# A nanobody interface with a PqqD family chaperone

The target is a PqqD family peptide modification chaperone from an Actinomycetes bacterium, possibly a single domain of it: MVIWSRAGNVLWRSVPGYLVLATDGGTPSEVFGSGSEVWELLQHPVETEALVTALAEAYSTTVELVRPAVERLLEQLLAGGYVEQTG

The starting binder is a 126-residue nanobody: QVQLVESGGGPVEAGGSLRLSCAASGRTSYRYADAWFRQAPGKEREFLSVLWHFRDKPSIADSVKGRFTMSRDPAKITVYLQMNGLKPEDTAVYYCAATSRLPRGSSRSPSTYDDWGQGTQVTVSS

Computed backbone of the complex, before any changes:
């Protein structure tokens, strides 16, 4: 199982529907939509399955509908150096 | 460790209203969800409502939808359960609960929550 966590030394600000992230000395990245909620849920290390399940339940939808977007976002955050994965 | 303290229970006549409060105190940690449950004599603990930290819209159990609603203060320290149109069947001990970990199971299950208040008695007379 893959566990996700916020990377160290990331500066961020968020409001509903909007998140901006920057690594030390890096160009800020903007994330729209549910990205701010995913970031909030990553306050502690979390498995992919727990993350998609929580979002599906909170929005009364299915894991199948939520998973592709969440996994895509996590890969983008990983590529930007904003999250780390283990497992 | 989060300490949860309920208040606002008591006797009330049928058709009346009560607002329960649940204040979180002590050593703070992020709470992913806050919930209300109740337990009537001889019955299992019943889910009433849940409010996720990242949302402002609560999920309410069908059995009380339209009569009960859940809210919280802007600082997200206190959650409330507004109960309207109370019936004798609503007589129970009301509990607030919180989880500091993402649930592995349903947010409607008591086992999902790792912190519980001591409960406040609501008694609805006919």

The site is largely helical. It combines the target's nonpolar Leu41, Val46, Ala50, Leu51, Ala54, Leu55 and Ala58 with Tyr59, a loop bearing Gln43 and His44, and glutamates at 37, 40, 47, 49 and 57. The nanobody approaches with its three binding loops, CDR1 to CDR3. Numbering runs sequentially along each chain, without an antibody scheme.

All structures and outcomes described here are computed, and none has been measured. Each mutant is built on, and compared with, the best design so far, called the parent sequence. Replacements are always in the binder.

## The polar rim and the CDR3 loop

The first mutant combines Y30F, H53F and S100F. Binder Tyr30 and His53 both hydrogen-bond to target Glu40, Tyr30 also packs against Glu40 and Gln43, and binder Ser100 grazes target His44. The prediction is that binding goes down. No reliable pose emerges. Removing the donors to Glu40 may contribute, since phenylalanine cannot replace them.

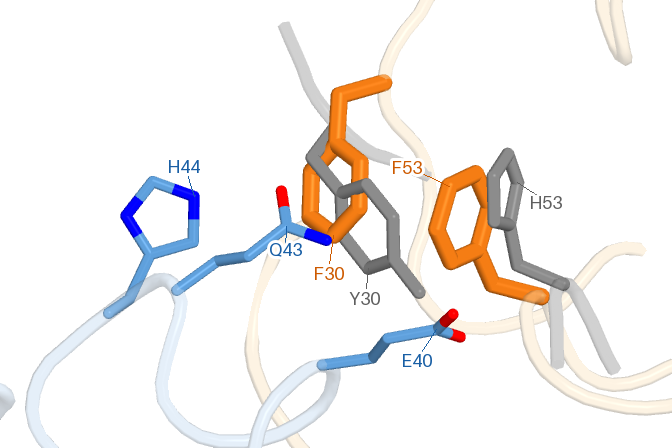
Y30F and H53F near target Glu40, Gln43 and His44, with old side chains gray, new ones orange and target residues blue. Only one of the repeated predictions is pictured each time, with dashes for its possible hydrogen bonds; the discussion ignores those that don't recur across predictions.

P103T and R104P alter CDR3, where Pro103 makes no steady contact and Arg104 only brushes target Glu47. This mutant's predicted binding outperforms that of the parent sequence, and both replacements are carried forward. Pro104 lies against target Glu47, Glu49 and Ala50, and Thr103 grazes Ala50. A compact residue at 104 may seat the loop more closely, although the pair is not separated. The gain comes even though binder His53 loses its bond to target Glu40 and binder Arg55 its packing on target Ala58.

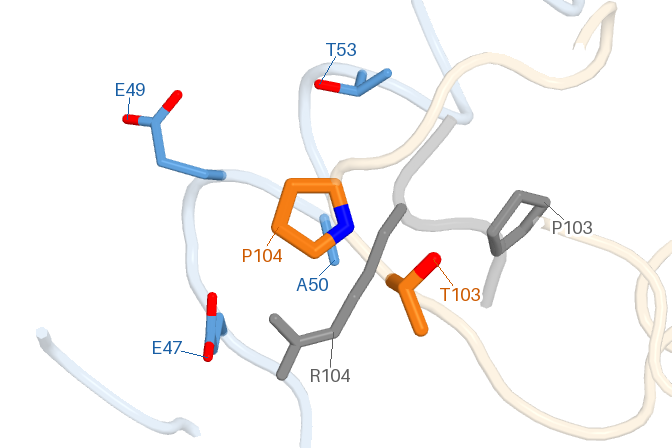
R104P and P103T beside target Glu47, Glu49, Ala50 and Thr53.

R55F and L102F introduce aromatic rings. Binder Arg55 bonds to the backbone of target Ala58 and rests on Tyr59, while binder Leu102 contacts target Leu41, Val46, Ala50 and Ala54. The pair seems to diminish modelled affinity greatly. The complex cannot be placed with confidence; a lost backbone bond and crowding at 102 are both plausible causes.

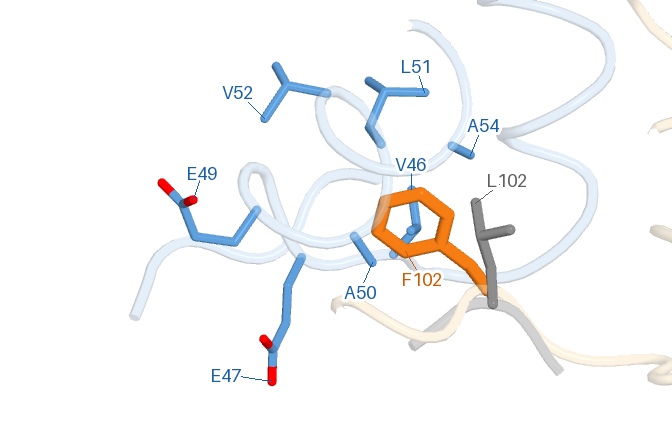
L102F, overlaid on the parent pose, near target Val46, Ala50, Leu51 and Ala54.

Y32F is paired with P104S. Binder Tyr32 packs on target Leu41 and His44 and bonds to the Leu41 backbone, while binder Pro104 covers target Glu47, Glu49 and Ala50. Against the parent sequence, this mutant is probably the weaker binder. Phe32 keeps the packing but loses the bond, and Ser104 retains only Glu49. The tyrosine hydroxyl may therefore matter, though either replacement could be responsible.

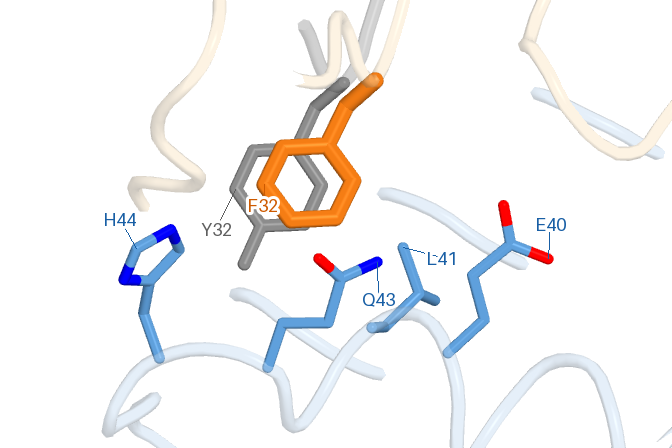
Y32F beside target Glu40, Leu41, Gln43 and His44.

## The nonpolar face and Glu57

F54G, P104A and S107L come next. Binder Phe54 lies among target Glu37, Leu41, Leu55, Ala58 and Tyr59. Binder Pro104 sits by target Ala50, and binder Ser107 bonds to target Glu57 through both backbone and side chain. Here the prediction is that binding falls sharply. No dependable pose remains. Glycine would leave the ring's nonpolar seat empty, which is a likely but unisolated cause.

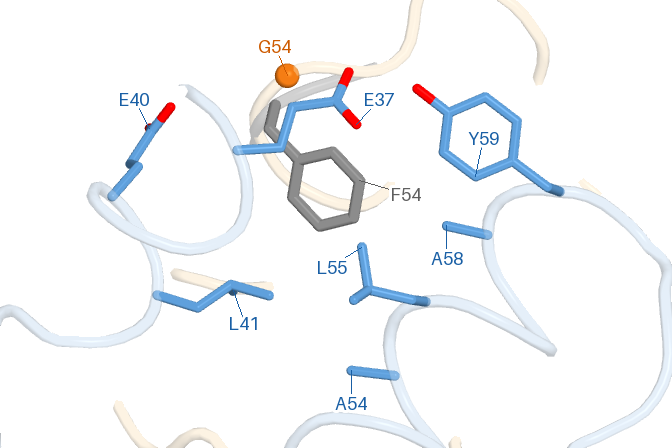
F54G, overlaid on the parent pose, among target Glu37, Leu41, Leu55, Ala58 and Tyr59.

Y32Q, F54H and L102I replace three binder residues that all touch target Leu41. The mutant's computed binding falls far short of the parent's, and its placement is uncertain. Glutamine and histidine are more polar than the rings they replace, so they may cover this leucine poorly.

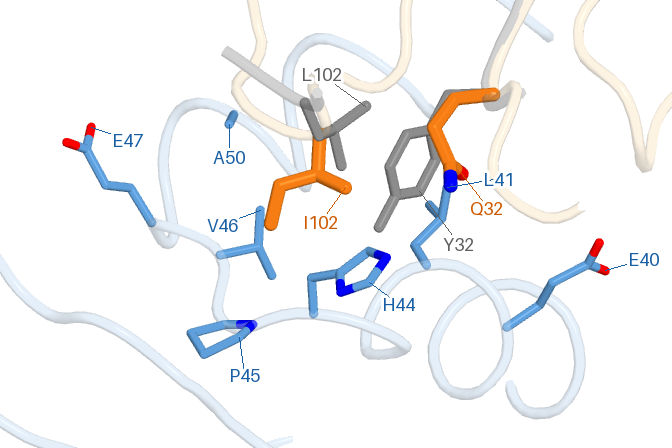
L102I and Y32Q, overlaid on the parent pose, near target Leu41, His44, Val46 and Ala50.

H53K and S106Y concern more peripheral binder residues, which barely reach target Glu40 and Glu57, respectively. Together they seem to lower predicted affinity. The new side chains remain just as marginal, and the lysine forms no salt bridge. Binder Tyr32 gains a bond to the target His44 backbone and binder Arg55 regains packing on target Ala58, while binder Pro104 leaves target Glu49. These shifts do not clearly explain the decline.

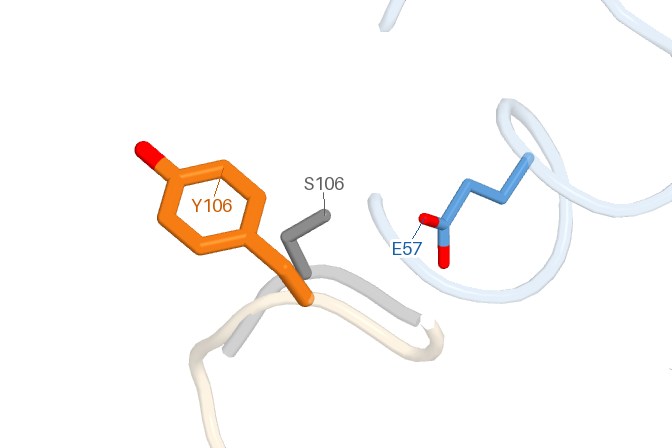
S106Y beside target Glu57.

Y32P, W52L and S107A involve the binder's tyrosine on target Leu41 and His44, its tryptophan on target Ala54 and Ala58, and its serine at target Glu57. Relative to the parent sequence, this is probably a much weaker binder. No convincing pose is found. Losing two broad rings would reduce surface coverage, and proline may also distort CDR1.

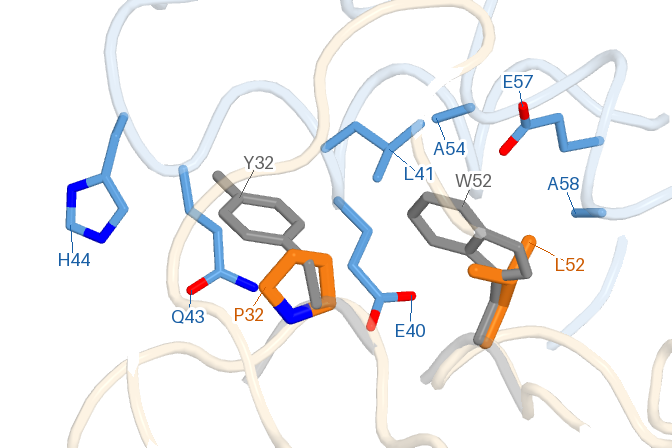
Y32P and W52L, overlaid on the parent pose, near target Leu41, His44, Ala54 and Ala58.

L102F returns, now with S107M, changing the leucine on target Leu41 and Val46 and the serine bonded to target Glu57. Binding is predicted to drop steeply, with no trustworthy pose. Both mutants containing Phe102 behave this way, which suggests limited room there, although each carries another replacement.

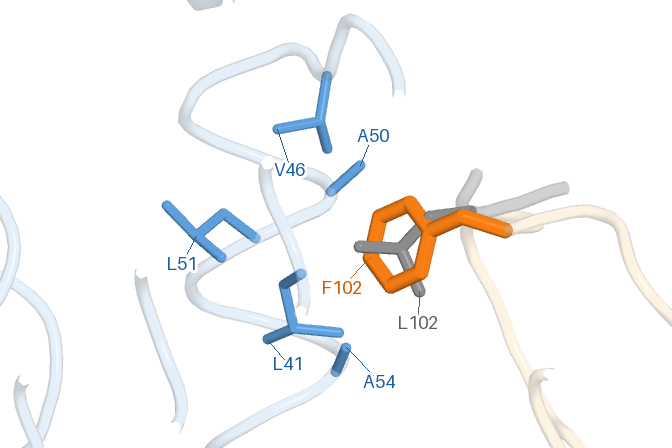
L102F among target Leu41, Val46, Ala50, Leu51 and Ala54.

Y32F, R55L and T103P affect the binder residues bonded to the backbones of target Leu41 and Ala58, along with the threonine grazing target Ala50. In the model, this mutant's binding greatly underperforms the parent's. Its pose is unresolved. Neither phenylalanine nor leucine has a side-chain donor, so the loss of both backbone anchors is a reasonable explanation.

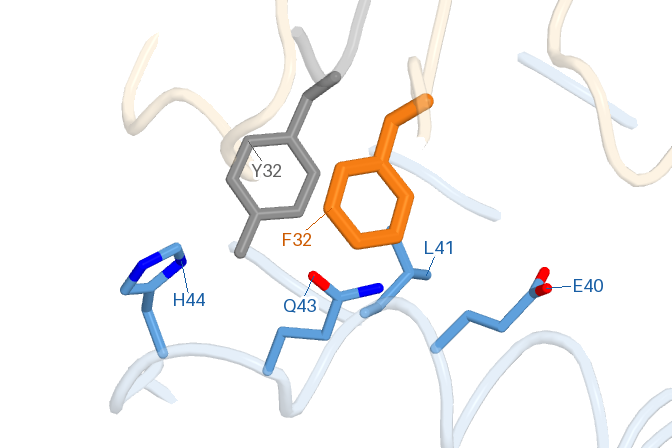
Y32F near target Glu40, Leu41, Gln43 and His44.

Y30S and F54L shrink the binder residues on target Glu40 and the nonpolar face, while S59D replaces a binder serine bonded to the target Glu57 backbone. The combination seems to reduce computed affinity severely, leaving no credible pose. Smaller side chains probably cover less of the target, and aspartate brings negative charge to an already acidic surface.

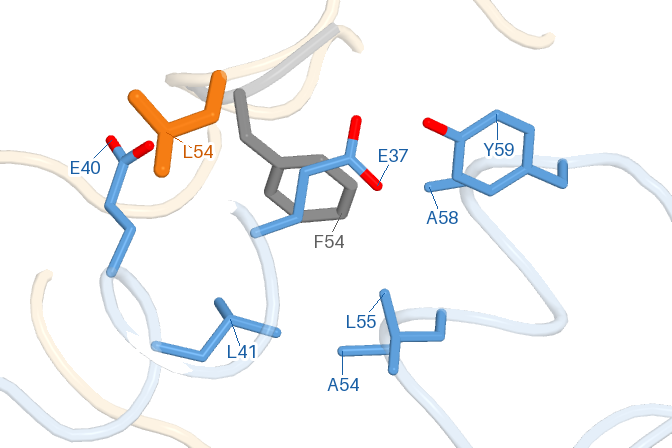
F54L, overlaid on the parent pose, among target Glu37, Leu41, Leu55, Ala58 and Tyr59.

W52R, R55L and T103P alter the binder's contacts with target Ala54, Ala58, Tyr59 and, marginally, Ala50. Compared with the parent sequence, the mutant is expected to bind far more weakly. It has no well-defined pose. Arginine may be a poor cover for two alanines, but the other two replacements also occur together in an earlier mutant that fares as badly.

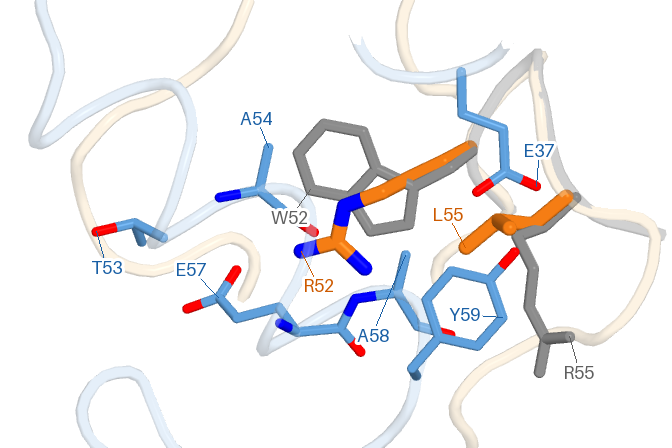
R55L and W52R, overlaid on the parent pose, near target Ala54, Glu57, Ala58 and Tyr59.

R55F, S59I and S107P replace binder residues that hydrogen-bond to target Ala58 and Glu57 at the end of a helix. The forecast is for much lower binding, and the docking is uncertain. None of the new side chains can donate a hydrogen bond, and proline also lacks the backbone NH, so this end of the site probably loses its polar attachments.

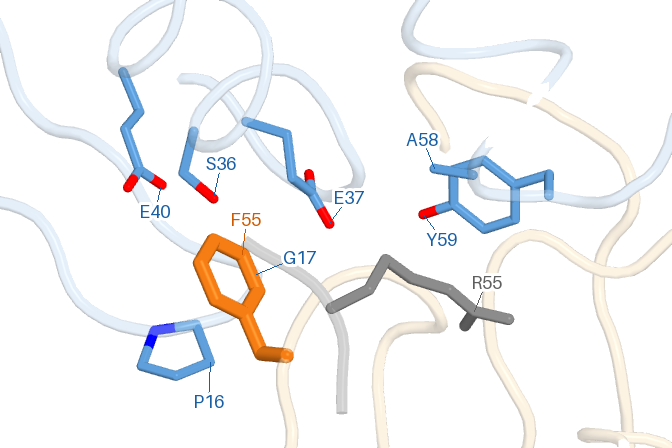
R55F with target Glu37, Glu40, Ala58 and Tyr59.

## The base of CDR3 and the loop around His44

T99M, S100T and S107A all lie in CDR3. Thr99 and Ser100 have no steady target contact in the parent sequence, whereas Ser107 holds target Glu57 through backbone and side chain. Predicted binding far outperforms that of the parent, and all three replacements are carried forward.

Ala107 keeps the backbone bond, so the serine hydroxyl appears dispensable. Met99 makes no steady contact, Thr100 just reaches target His44, and binder Tyr32 gains packing on target Gln43. These modest changes do not account for so large a gain. Better support of the loop's shape is possible, but no single replacement can be credited.

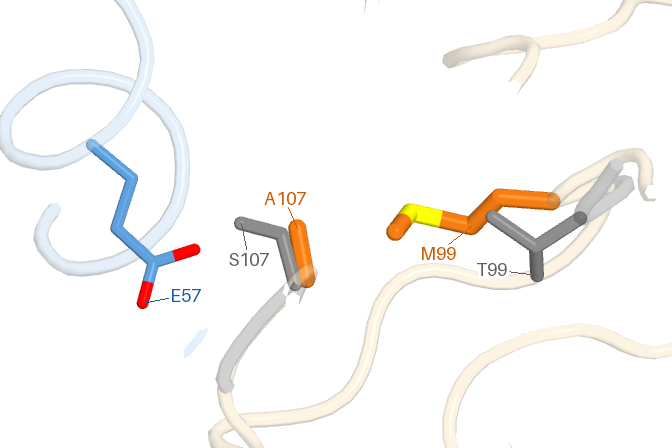
S107A and T99M, shown with target Glu57.

Y32S and L102I are made in this new parent sequence. Binder Tyr32 now bonds to the backbones of target Leu41 and His44 and packs on both residues and on Gln43, while binder Leu102 touches target Leu41 and Val46. The pair seems to diminish predicted affinity.

Ser32 barely reaches Leu41, whereas Ile102 keeps the leucine's contacts and adds target Ala50 and Ala54. Elsewhere, binder His53 and Arg101 gain packing on target Glu40 and His44, respectively, and binder Pro104 loses target Glu49. The missing tyrosine is the likelier cause of the decline.

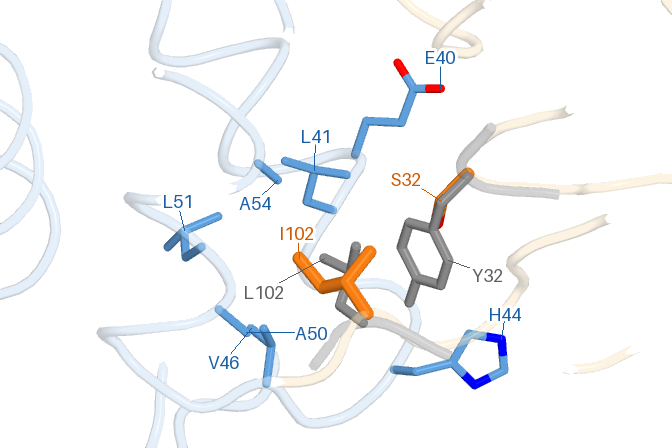
L102I and Y32S near target Leu41, His44, Val46, Ala50 and Ala54.

F54R and P104N place polar groups where the binder contacts target Leu41, Leu55, Ala58 and Tyr59, and the patch around target Ala50. Versus the parent sequence, this is probably a far weaker binder.

Arg54 forms a salt bridge with target Glu40 and a hydrogen bond to Ser36, and still touches Glu37, but it abandons the nonpolar residues. Asn104 trades packing for a bond to the target Ala50 backbone. Binder Trp52 and Leu102 add contacts with target Glu57 and Ala54, respectively. Exposed polar bonds compete with water and probably cannot repay the lost hydrophobic burial.

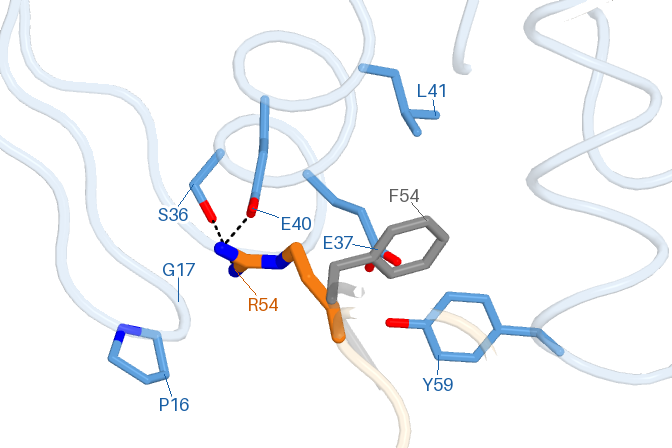
F54R near target Ser36, Glu37, Glu40, Leu41 and Tyr59.

T100I and P104A change the threonine grazing target His44 and the proline on target Glu47, Glu49 and Ala50. The prediction is that binding stays about level, and the parent sequence is retained. Ile100 makes no steady contact, and Ala104 touches only Glu49. Unless the two effects cancel, neither the threonine hydroxyl nor the proline's wider packing is essential.

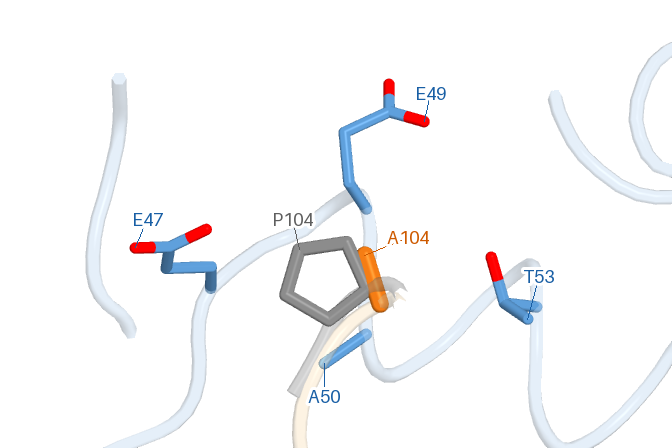
P104A beside target Glu47, Glu49, Ala50 and Thr53.

Y30F and Y32K replace the CDR1 tyrosines, which bond to target Glu40 and to the backbones of Leu41 and His44. Modelled binding falls far below that of the parent sequence. Phe30 leaves Glu40 and Gln43 for His44. Lys32 still touches Leu41 and bonds to Gln43, but loses both backbone bonds, while binder Leu102 gains target Ala54. Tyrosine probably suits this rim because it offers a ring and a hydroxyl together.

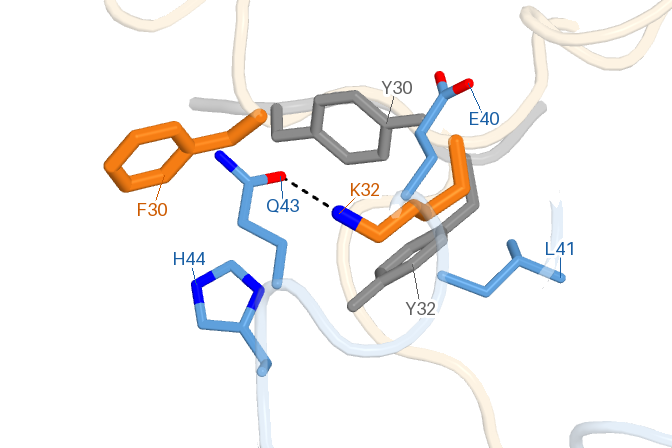
Y32K and Y30F beside target Glu40, Leu41, Gln43 and His44.

## The interface as a whole

The best design carries T99M, S100T, P103T, R104P and S107A. It has a confidently modelled interface and is predicted to bind far better than the starting nanobody.

Its sequence is: QVQLVESGGGPVEAGGSLRLSCAASGRTSYRYADAWFRQAPGKEREFLSVLWHFRDKPSIADSVKGRFTMSRDPAKITVYLQMNGLKPEDTAVYYCAAMTRLTPGSARSPSTYDDWGQGTQVTVSS

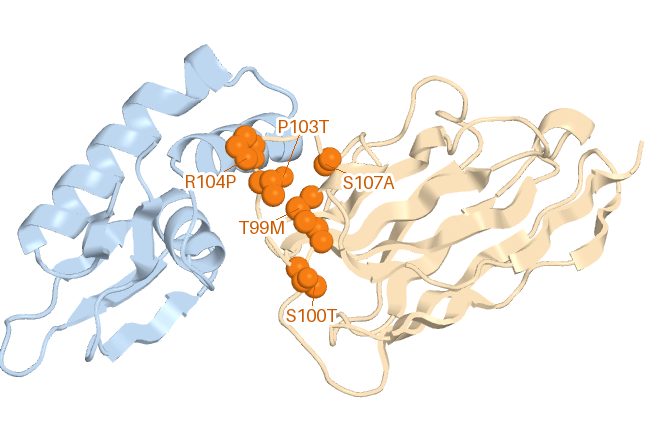
The final complex, with the target pale blue, the binder pale orange and side chains that differ from the start as orange spheres.

The predictions favor a hydrophobic center held by hydrogen bonds at its edges, although combined replacements leave individual contributions uncertain. On the binder, the center calls for phenylalanine at 54 against target Leu41, Leu55, Ala58 and Tyr59, tryptophan at 52 over target Ala54 and Ala58, and a leucine-sized aliphatic residue at 102 against target Leu41 and Val46.

At the edges, the preferred binder has Tyr30 bonded to target Glu40, Tyr32 to the target Leu41 and His44 backbones, and Arg55 to the target Ala58 backbone. Target Glu57 is held by binder Ser106 and the backbone of Ala107. CDR3 offers the most latitude, with methionine at 99, threonine or isoleucine at 100, threonine at 103, and a compact proline or alanine at 104.

The predictions argue against shrinking the aromatic residues, removing the tyrosine hydroxyls or Arg55, putting phenylalanine at 102, and placing bulky residues or proline at 107. Acidic as this target is, they also disfavor giving up nonpolar packing for a salt bridge.